# Recognition of a HIT domain protein by a helical minibinder

The surface covered by this binder lies on a HIT domain-containing protein from Gammaproteobacteria and is made of loops and adjoining stretches of helix. An acidic loop supplies carboxylates and exposed backbone, while valine, phenylalanine and methionine side chains offer nonpolar contact nearby. The binder, 73 residues long, meets this surface mainly with its second and fourth helices.

Target sequence: MDIILPDHRPEQLEKTFNAIYLYDHPLYSLMAEPTVLPWLLVIPKHPLTDPAYIEKLYGEIHRLIHALQQAGFGPHFNLAKLGNQNPHLHIHIIFRTEADEVWPNPVWCHEPLTRCHQMPLTFRKALGDYFS

Starting binder sequence: ETEEERRQPIPGIAAIPLSLAVWLEYKASGTGSPEEIFRREAAEIAASLVPRNRRIYQEFARPFAEILRRKAQ

Structure prediction before any mutation:
Amino acid sequence: MDIILPDHRPEQLEKTFNAIYLYDHPLYSLMAEPTVLPWLLVIPKHPLTDPAYIEKLYGEIHRLIHALQQAGFGPHFNLAKLGNQNPHLHIHIIFRTEADEVWPNPVWCHEPLTRCHQMPLTFRKALGDYFS
Amino acid sequence: ETEEERRQPIPGIAAIPLSLAVWLEYKASGTGSPEEIFRREAAEIAASLVPRNRRIYQEFARPFAEILRRKAQ
């Protein structure tokens, strides 16, 4: 079962997901994995059992993806809700190319990925106007 | 962030299409060193950036070169 965090404070999210906080949105919080793969975590604020919320959330997710594609992250992405290891609800957005470290495999089938602490900075720069 | 920094391409993003282009060329040719080609072309991109963006880009570009080396082995 998916766990919804009641508190989306950045420090709590970073502790729970071991990732870097980026932005707040009315429907979700946004975080990034510090890897060379452009990898975002969307942290929903409500359960995925509500169809009205799901429609709004996934609409906003795809709007976000399109903005990132316009910023140059590339046409190919993975969008996935897993939760097999971390039960706190999160949705992955990962931009992929044939040159990436683990192509064509799902990123979860190969560990560890190369870390890149500049990736969150790149997302902040790409999305500054989007979330302003 | 200065006006000049904002006008330049997003630093890390430039490395992604470069690494893909280098990898695809290596797959087609089967020869050469994709790591060395990437490092050379990434250095040209870095030279066109203001110092802050250059540092950010270089931090990004380094692991891409090593990934290409491993993939080519």

All structures and binding effects described here are computed, and none has been measured. Each design carries one or two replacements and is compared with the parent sequence, meaning the best design up to that point.

## 1. I56L

With I56L, predicted binding is essentially unchanged. Ile56, in the binder's fourth helix, only grazes the target's Gln118, and leucine does the same. The two side chains match in size and hydrophobicity, and so light a contact apparently does not distinguish their branching. The starting sequence remains the parent.

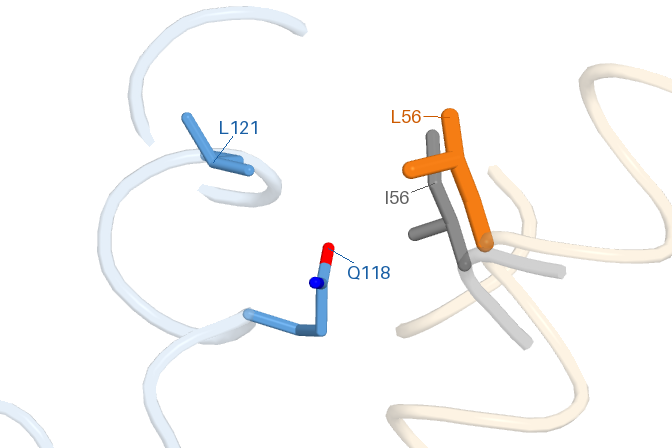
The I56L replacement beside target Gln118 and Leu121, with the old side chain in gray, the new one in orange and the target's residues in blue. In every panel, a dashed line is a polar contact in that particular model; only those that persist from model to model count as bonds in the text.

## 2. P63V and K71M

Together, P63V and K71M greatly reduce predicted binding, and the complex can no longer be modelled reliably. Both positions lie in the binder's fourth helix. In the parent, Pro63 rests against target Val36, while Lys71 lies against target Ala99 and hydrogen-bonds to the backbone of Glu98 and Asp100. Methionine keeps much of lysine's length but lacks the ammonium group that makes those bonds. That is a plausible cause, although the effect of Val63 cannot be separated from it. Neither replacement is kept.

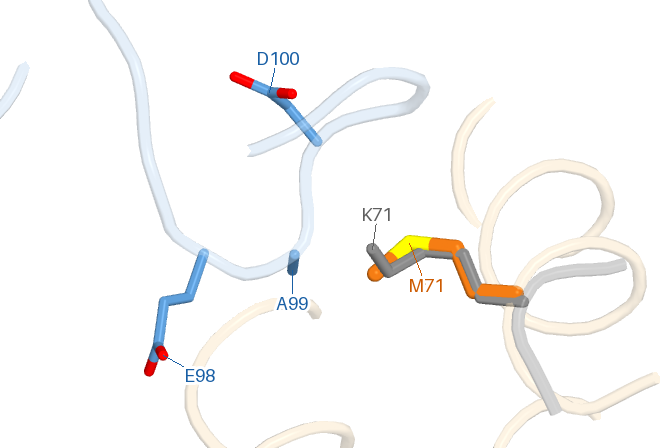
K71M superimposed on the parent's pose, with target Glu98, Ala99 and Asp100.

## 3. S19Y

The predicted effect of S19Y is strongly negative. Ser19, in the binder's second helix, makes only marginal contact with Ala99 in the target's acidic loop. The tyrosine design has no dependable placement on the target, so its contacts are unknown. One inference is that the space beside the loop accommodates serine but not a much larger side chain. Serine is retained.

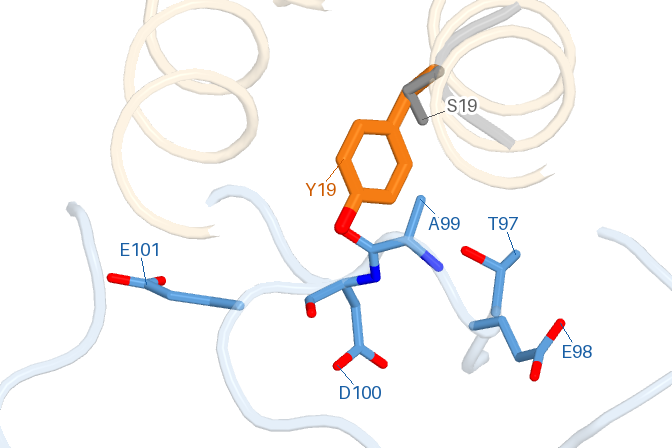
S19Y overlaid on the parent's pose, next to the target loop from Thr97 to Glu101.

## 4. I67H

Predicted binding is sharply reduced by I67H, and the binding mode becomes uncertain. Ile67 of the binder's fourth helix normally sits against target Val36 and Glu101. A branched hydrocarbon suits the valine and can also cover the methylene groups of a glutamate. Histidine is flat and polar, and probably fits this space poorly while being costlier to strip of water. The parent sequence stands.

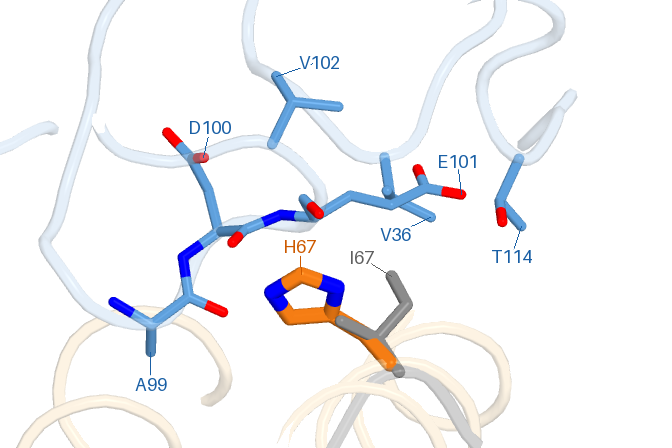
I67H placed on the parent's pose, among target residues including Val36, Ala99, Glu101 and Thr114.

## 5. P11K and I13Q

Combining P11K with I13Q has a large negative predicted effect, leaving no trustworthy model of the complex. Both lie early in the binder's second helix. Pro11 only brushes target Lys125, whereas Ile13 nestles against target Gly72, Phe73 and Thr122. Glutamine would bring a polar amide to this largely nonpolar patch, and lysine at position 11 would put a positive charge near another. Either could be responsible, and both are discarded.

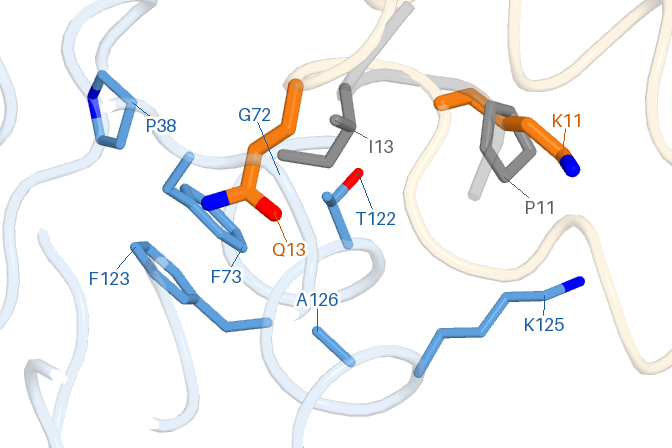
P11K and I13Q mapped onto the parent's pose, with target residues including Gly72, Phe73, Thr122 and Lys125.

## 6. E5D and K71I

In the design carrying E5D and K71I, predicted binding is much reduced and no convincing arrangement of the chains emerges. Glu5, in the binder's first helix, is at the limit of contact with target Lys125; aspartate preserves its charge with less reach. Isoleucine at position 71 cannot make lysine's side-chain hydrogen bonds to the backbone of target Glu98 and Asp100. The resemblance to design 2 suggests that Lys71 matters, but each time a second replacement accompanies its removal. The parent is unaltered.

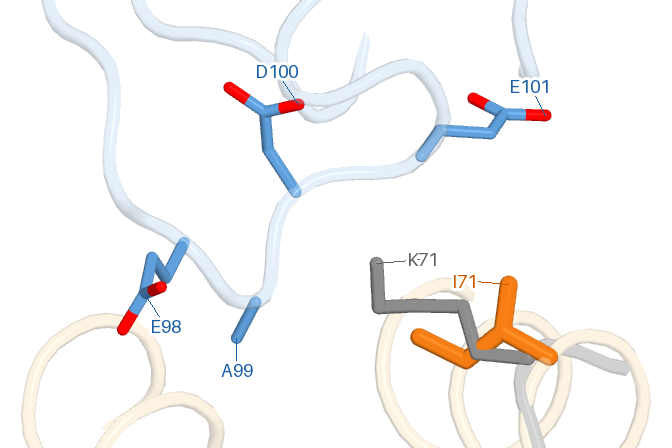
K71I superimposed on the parent's pose, facing target Glu98, Ala99, Asp100 and Glu101.

## 7. E59R

E59R reduces predicted binding by a wide margin. Glu59, in the binder's fourth helix, has only a glancing contact with target Gln118, and the arginine design cannot be positioned with confidence. So slight a contact does not explain the size of the loss. The longer side chain or the reversal of charge may be unfavorable, since this part of the binder is already rich in arginine. Glutamate stays.

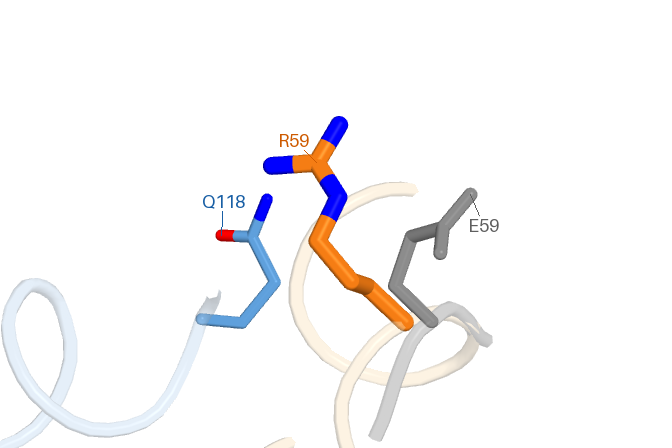
E59R overlaid on the parent's pose, near target Gln118.

## 8. S19I and I56T

For S19I together with I56T, the predicted effect is strongly negative, with no reliable bound structure. In the parent, Ser19 just reaches target Ala99 and Ile56 just reaches target Gln118. Isoleucine at position 19 may crowd the acidic loop, as suspected for tyrosine. Threonine at position 56, however, is smaller and more polar than the leucine tolerated earlier, and may also contribute. The pair is not carried forward.

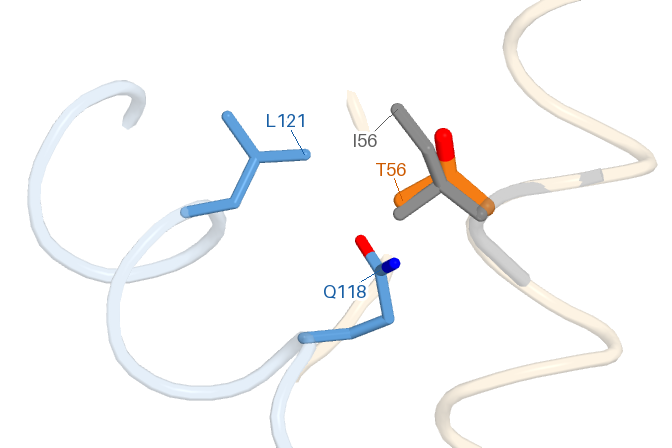
I56T placed on the parent's pose, with target Gln118 and Leu121.

## 9. E5D and K27Y

Pairing E5D with K27Y greatly reduces predicted binding and leaves the binder's position unresolved. Lys27, in the binder's second helix, forms a salt bridge with target Glu98 that neutral tyrosine cannot reproduce. This seems a larger disturbance than shortening Glu5 at the fringe of target Lys125. Yet E5D also appears in design 6 and is never examined alone, so it cannot be assumed harmless. Neither replacement is adopted.

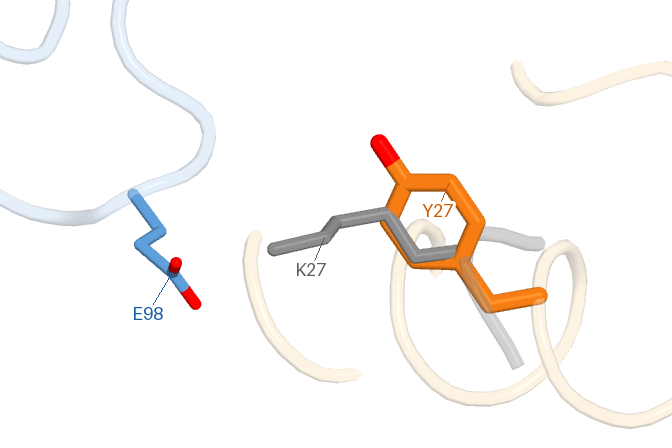
K27Y mapped onto the parent's pose, opposite target Glu98.

## 10. Q58E

With Q58E, predicted binding is improved. Position 58 is in the binder's fourth helix, and neither glutamine nor glutamate there makes persistent contact with the target. Farther along the helix, Lys71 gains close contact with target Asp100. The contacts do not reveal how the replacement acts; the new carboxylate might steady the helix by pairing with the binder's own Arg54, Arg55 or Arg62. This design becomes the parent sequence.

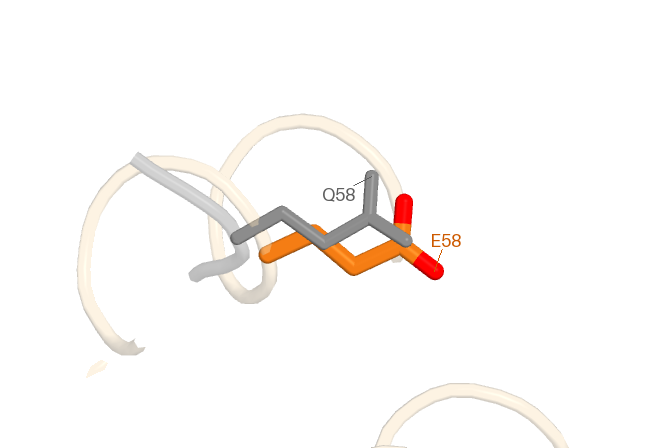
The Q58E replacement, with no target residue near enough to be drawn.

## 11. F60H

F60H has a negative predicted effect. Phe60, in the binder's fourth helix, lies against target Cys116, Gln118, Met119 and Thr122. Histidine still contacts the first three and hydrogen-bonds to Thr122. Elsewhere, the binder's Leu20 gains contact with target Ala99 and Glu59 with Gln118, but Ile13 loses target Thr122, Ile16 loses Phe73 and Leu24 loses Glu98.

The smaller, polar ring appears to shift the seating of the second helix. A new hydrogen bond need not repay a loss of nonpolar packing, because both partners must first give up bonds to water. Phenylalanine is retained.

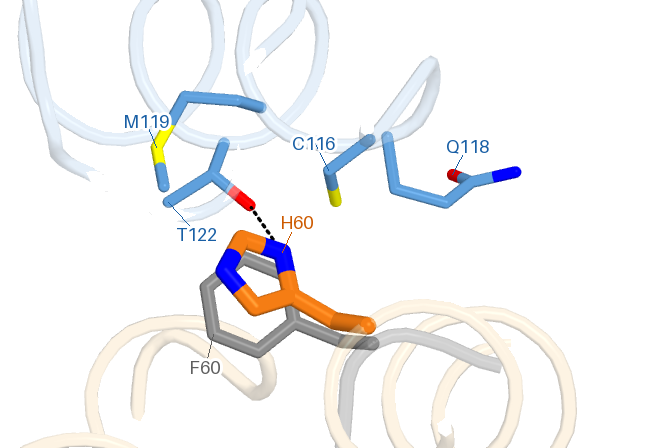
F60H with target Cys116, Gln118, Met119 and Thr122.

## 12. I10D and P17R

Predicted binding is improved when I10D and P17R are introduced together. Ile10, in a loop of the parent, rests against target Lys125 and Ala126; aspartate only skims Thr122 and Lys125. In the second helix, Pro17 has no lasting contact with the target, and arginine just reaches Gly72. The binder's Glu59 exchanges a hydrogen bond to target Gln118 for close packing, and Ile13 loses contact with target Thr122.

Added packing is not an evident explanation. Asp10 may benefit from the positive charge of target Lys125, and removing a proline may regularize the helix, but the credit cannot be divided. Both replacements enter the parent sequence.

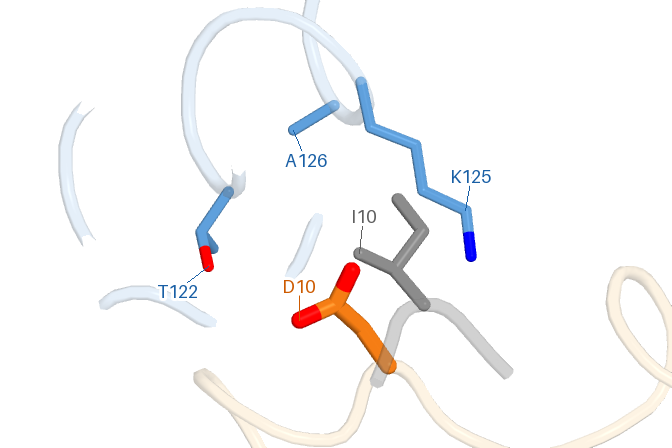
I10D beside target Thr122, Lys125 and Ala126.

## 13. E1D

After E1D, predicted binding is about the same. The binder's first residue forms a salt bridge with target Lys125 whether it is glutamate or aspartate, and Glu59 regains its hydrogen bond to target Gln118. A chain end can presumably adjust to the shorter side chain as long as the charge is preserved. The parent keeps Glu1.

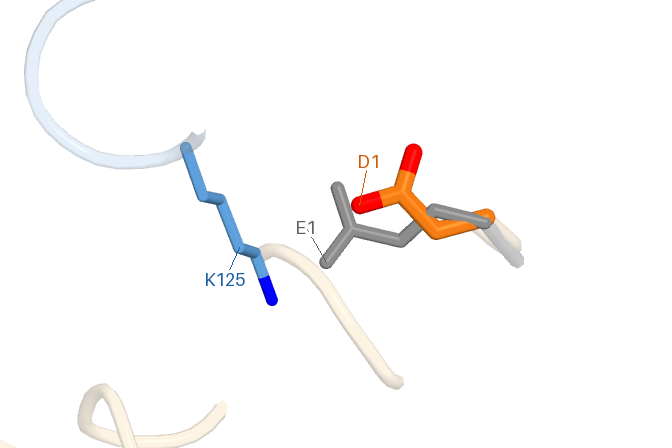
E1D with target Lys125.

## 14. R17M

The predicted effect of R17M is negative. Arg17 of the binder grazes target Gly72, and methionine extends this faint contact to Phe73 and Thr97. Meanwhile, the binder's Ile13 loses its packing against target Ala71, and Ile16 against Phe73. Methionine thus seems to gain marginal contacts at the expense of firmer ones made by its neighbors. Arginine is kept, although this comparison does not establish its share of the gain in design 12.

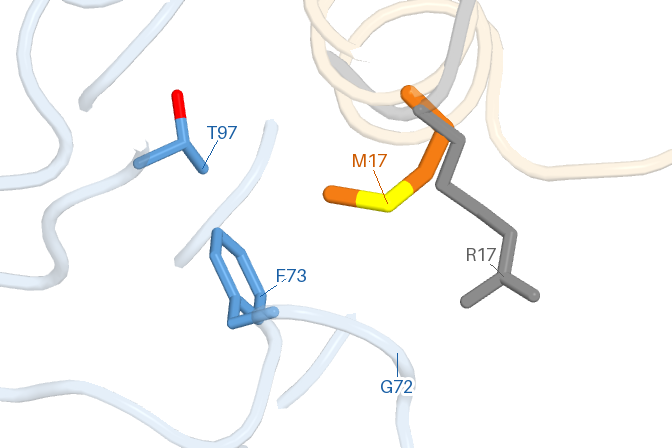
R17M near target Gly72, Phe73 and Thr97.

## 15. P63L

P63L improves predicted binding. Where the binder's Pro63 rests against target Val36 alone, leucine reaches both Val36 and Cys116. Its longer hydrocarbon side chain probably fills the space between them, and it supplies a backbone NH that proline denies the helix. Proline is therefore dispensable here. Valine in design 2 is shorter, less suited to a helix and accompanied by K71M, so the results are compatible. Leu63 joins the parent sequence.

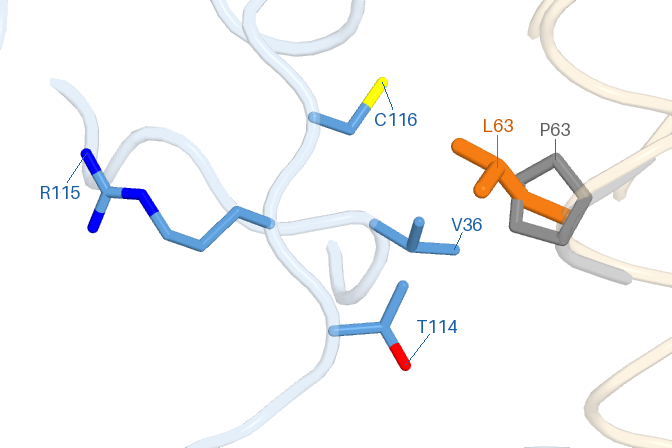
P63L with target Val36, Thr114, Arg115 and Cys116.

## 16. E59W

With E59W, predicted binding is reduced. Tryptophan lies firmly against target Gln118, which the binder's Glu59 touches only lightly, so more contact does not bring a better result. Both tryptophan and the earlier arginine enlarge this residue and remove its negative charge, suggesting that glutamate's size, its charge or both are useful here. The replacement is not kept.

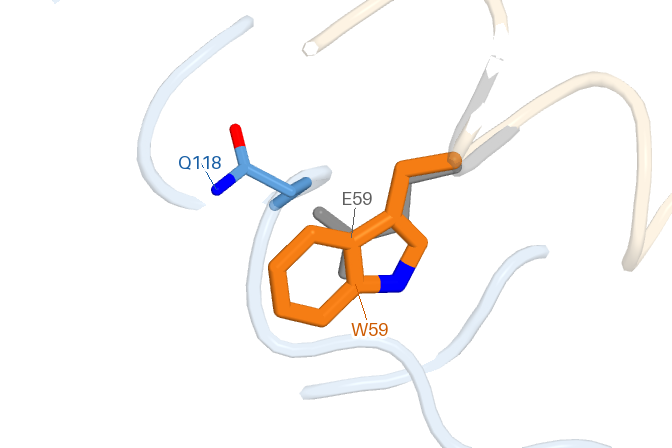
E59W beside target Gln118.

## The resulting binder

The best design overall is design 15, which carries I10D, P17R, Q58E and P63L. Its predicted binding is greatly improved over the starting sequence, and its interface is modelled with confidence.

Final binder sequence: ETEEERRQPDPGIAAIRLSLAVWLEYKASGTGSPEEIFRREAAEIAASLVPRNRRIYEEFARLFAEILRRKAQ

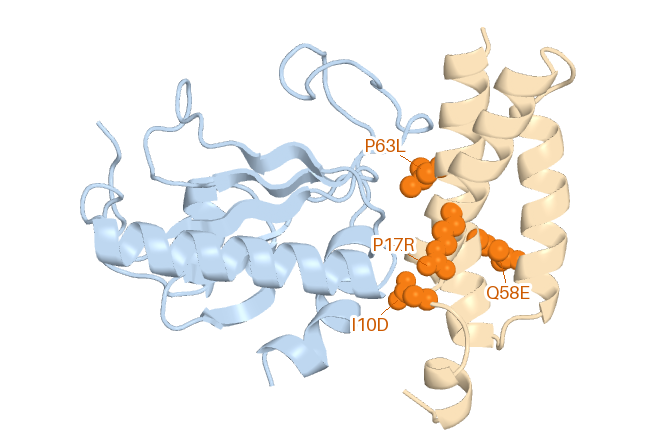
The final complex, with the target in pale blue, the binder in pale orange and the side chains that differ from the start as orange spheres.

## What the target asks of a binder

The predictions favor nonpolar side chains across the center of the interface. The binder's Phe60 covers target Cys116, Gln118 and Met119, while Leu63, Phe64 and Ile67 gather around target Val36. Single replacements support phenylalanine at 60, leucine at 63 and isoleucine at 67. Ile13 and Ile16 cover target Phe73, and Leu20, Trp23 and Leu24 line the acidic loop, though none of these is tested alone.

Around this center, the models favor complementary charge. The binder's Lys27 pairs with target Glu98, Arg70 pairs with Glu101, and Lys71 bonds to the loop backbone; the evidence for both lysines comes from paired replacements. Either acidic residue at binder position 1 serves target Lys125. Glu58 and the combination of Asp10 with Arg17 are also favored despite making little or no direct contact.

The predictions argue against bulk at binder position 19, histidine at 60 or 67, methionine at 17, and arginine or tryptophan in place of Glu59. They also counsel against accepting a new contact or hydrogen bond at the cost of neighboring packing.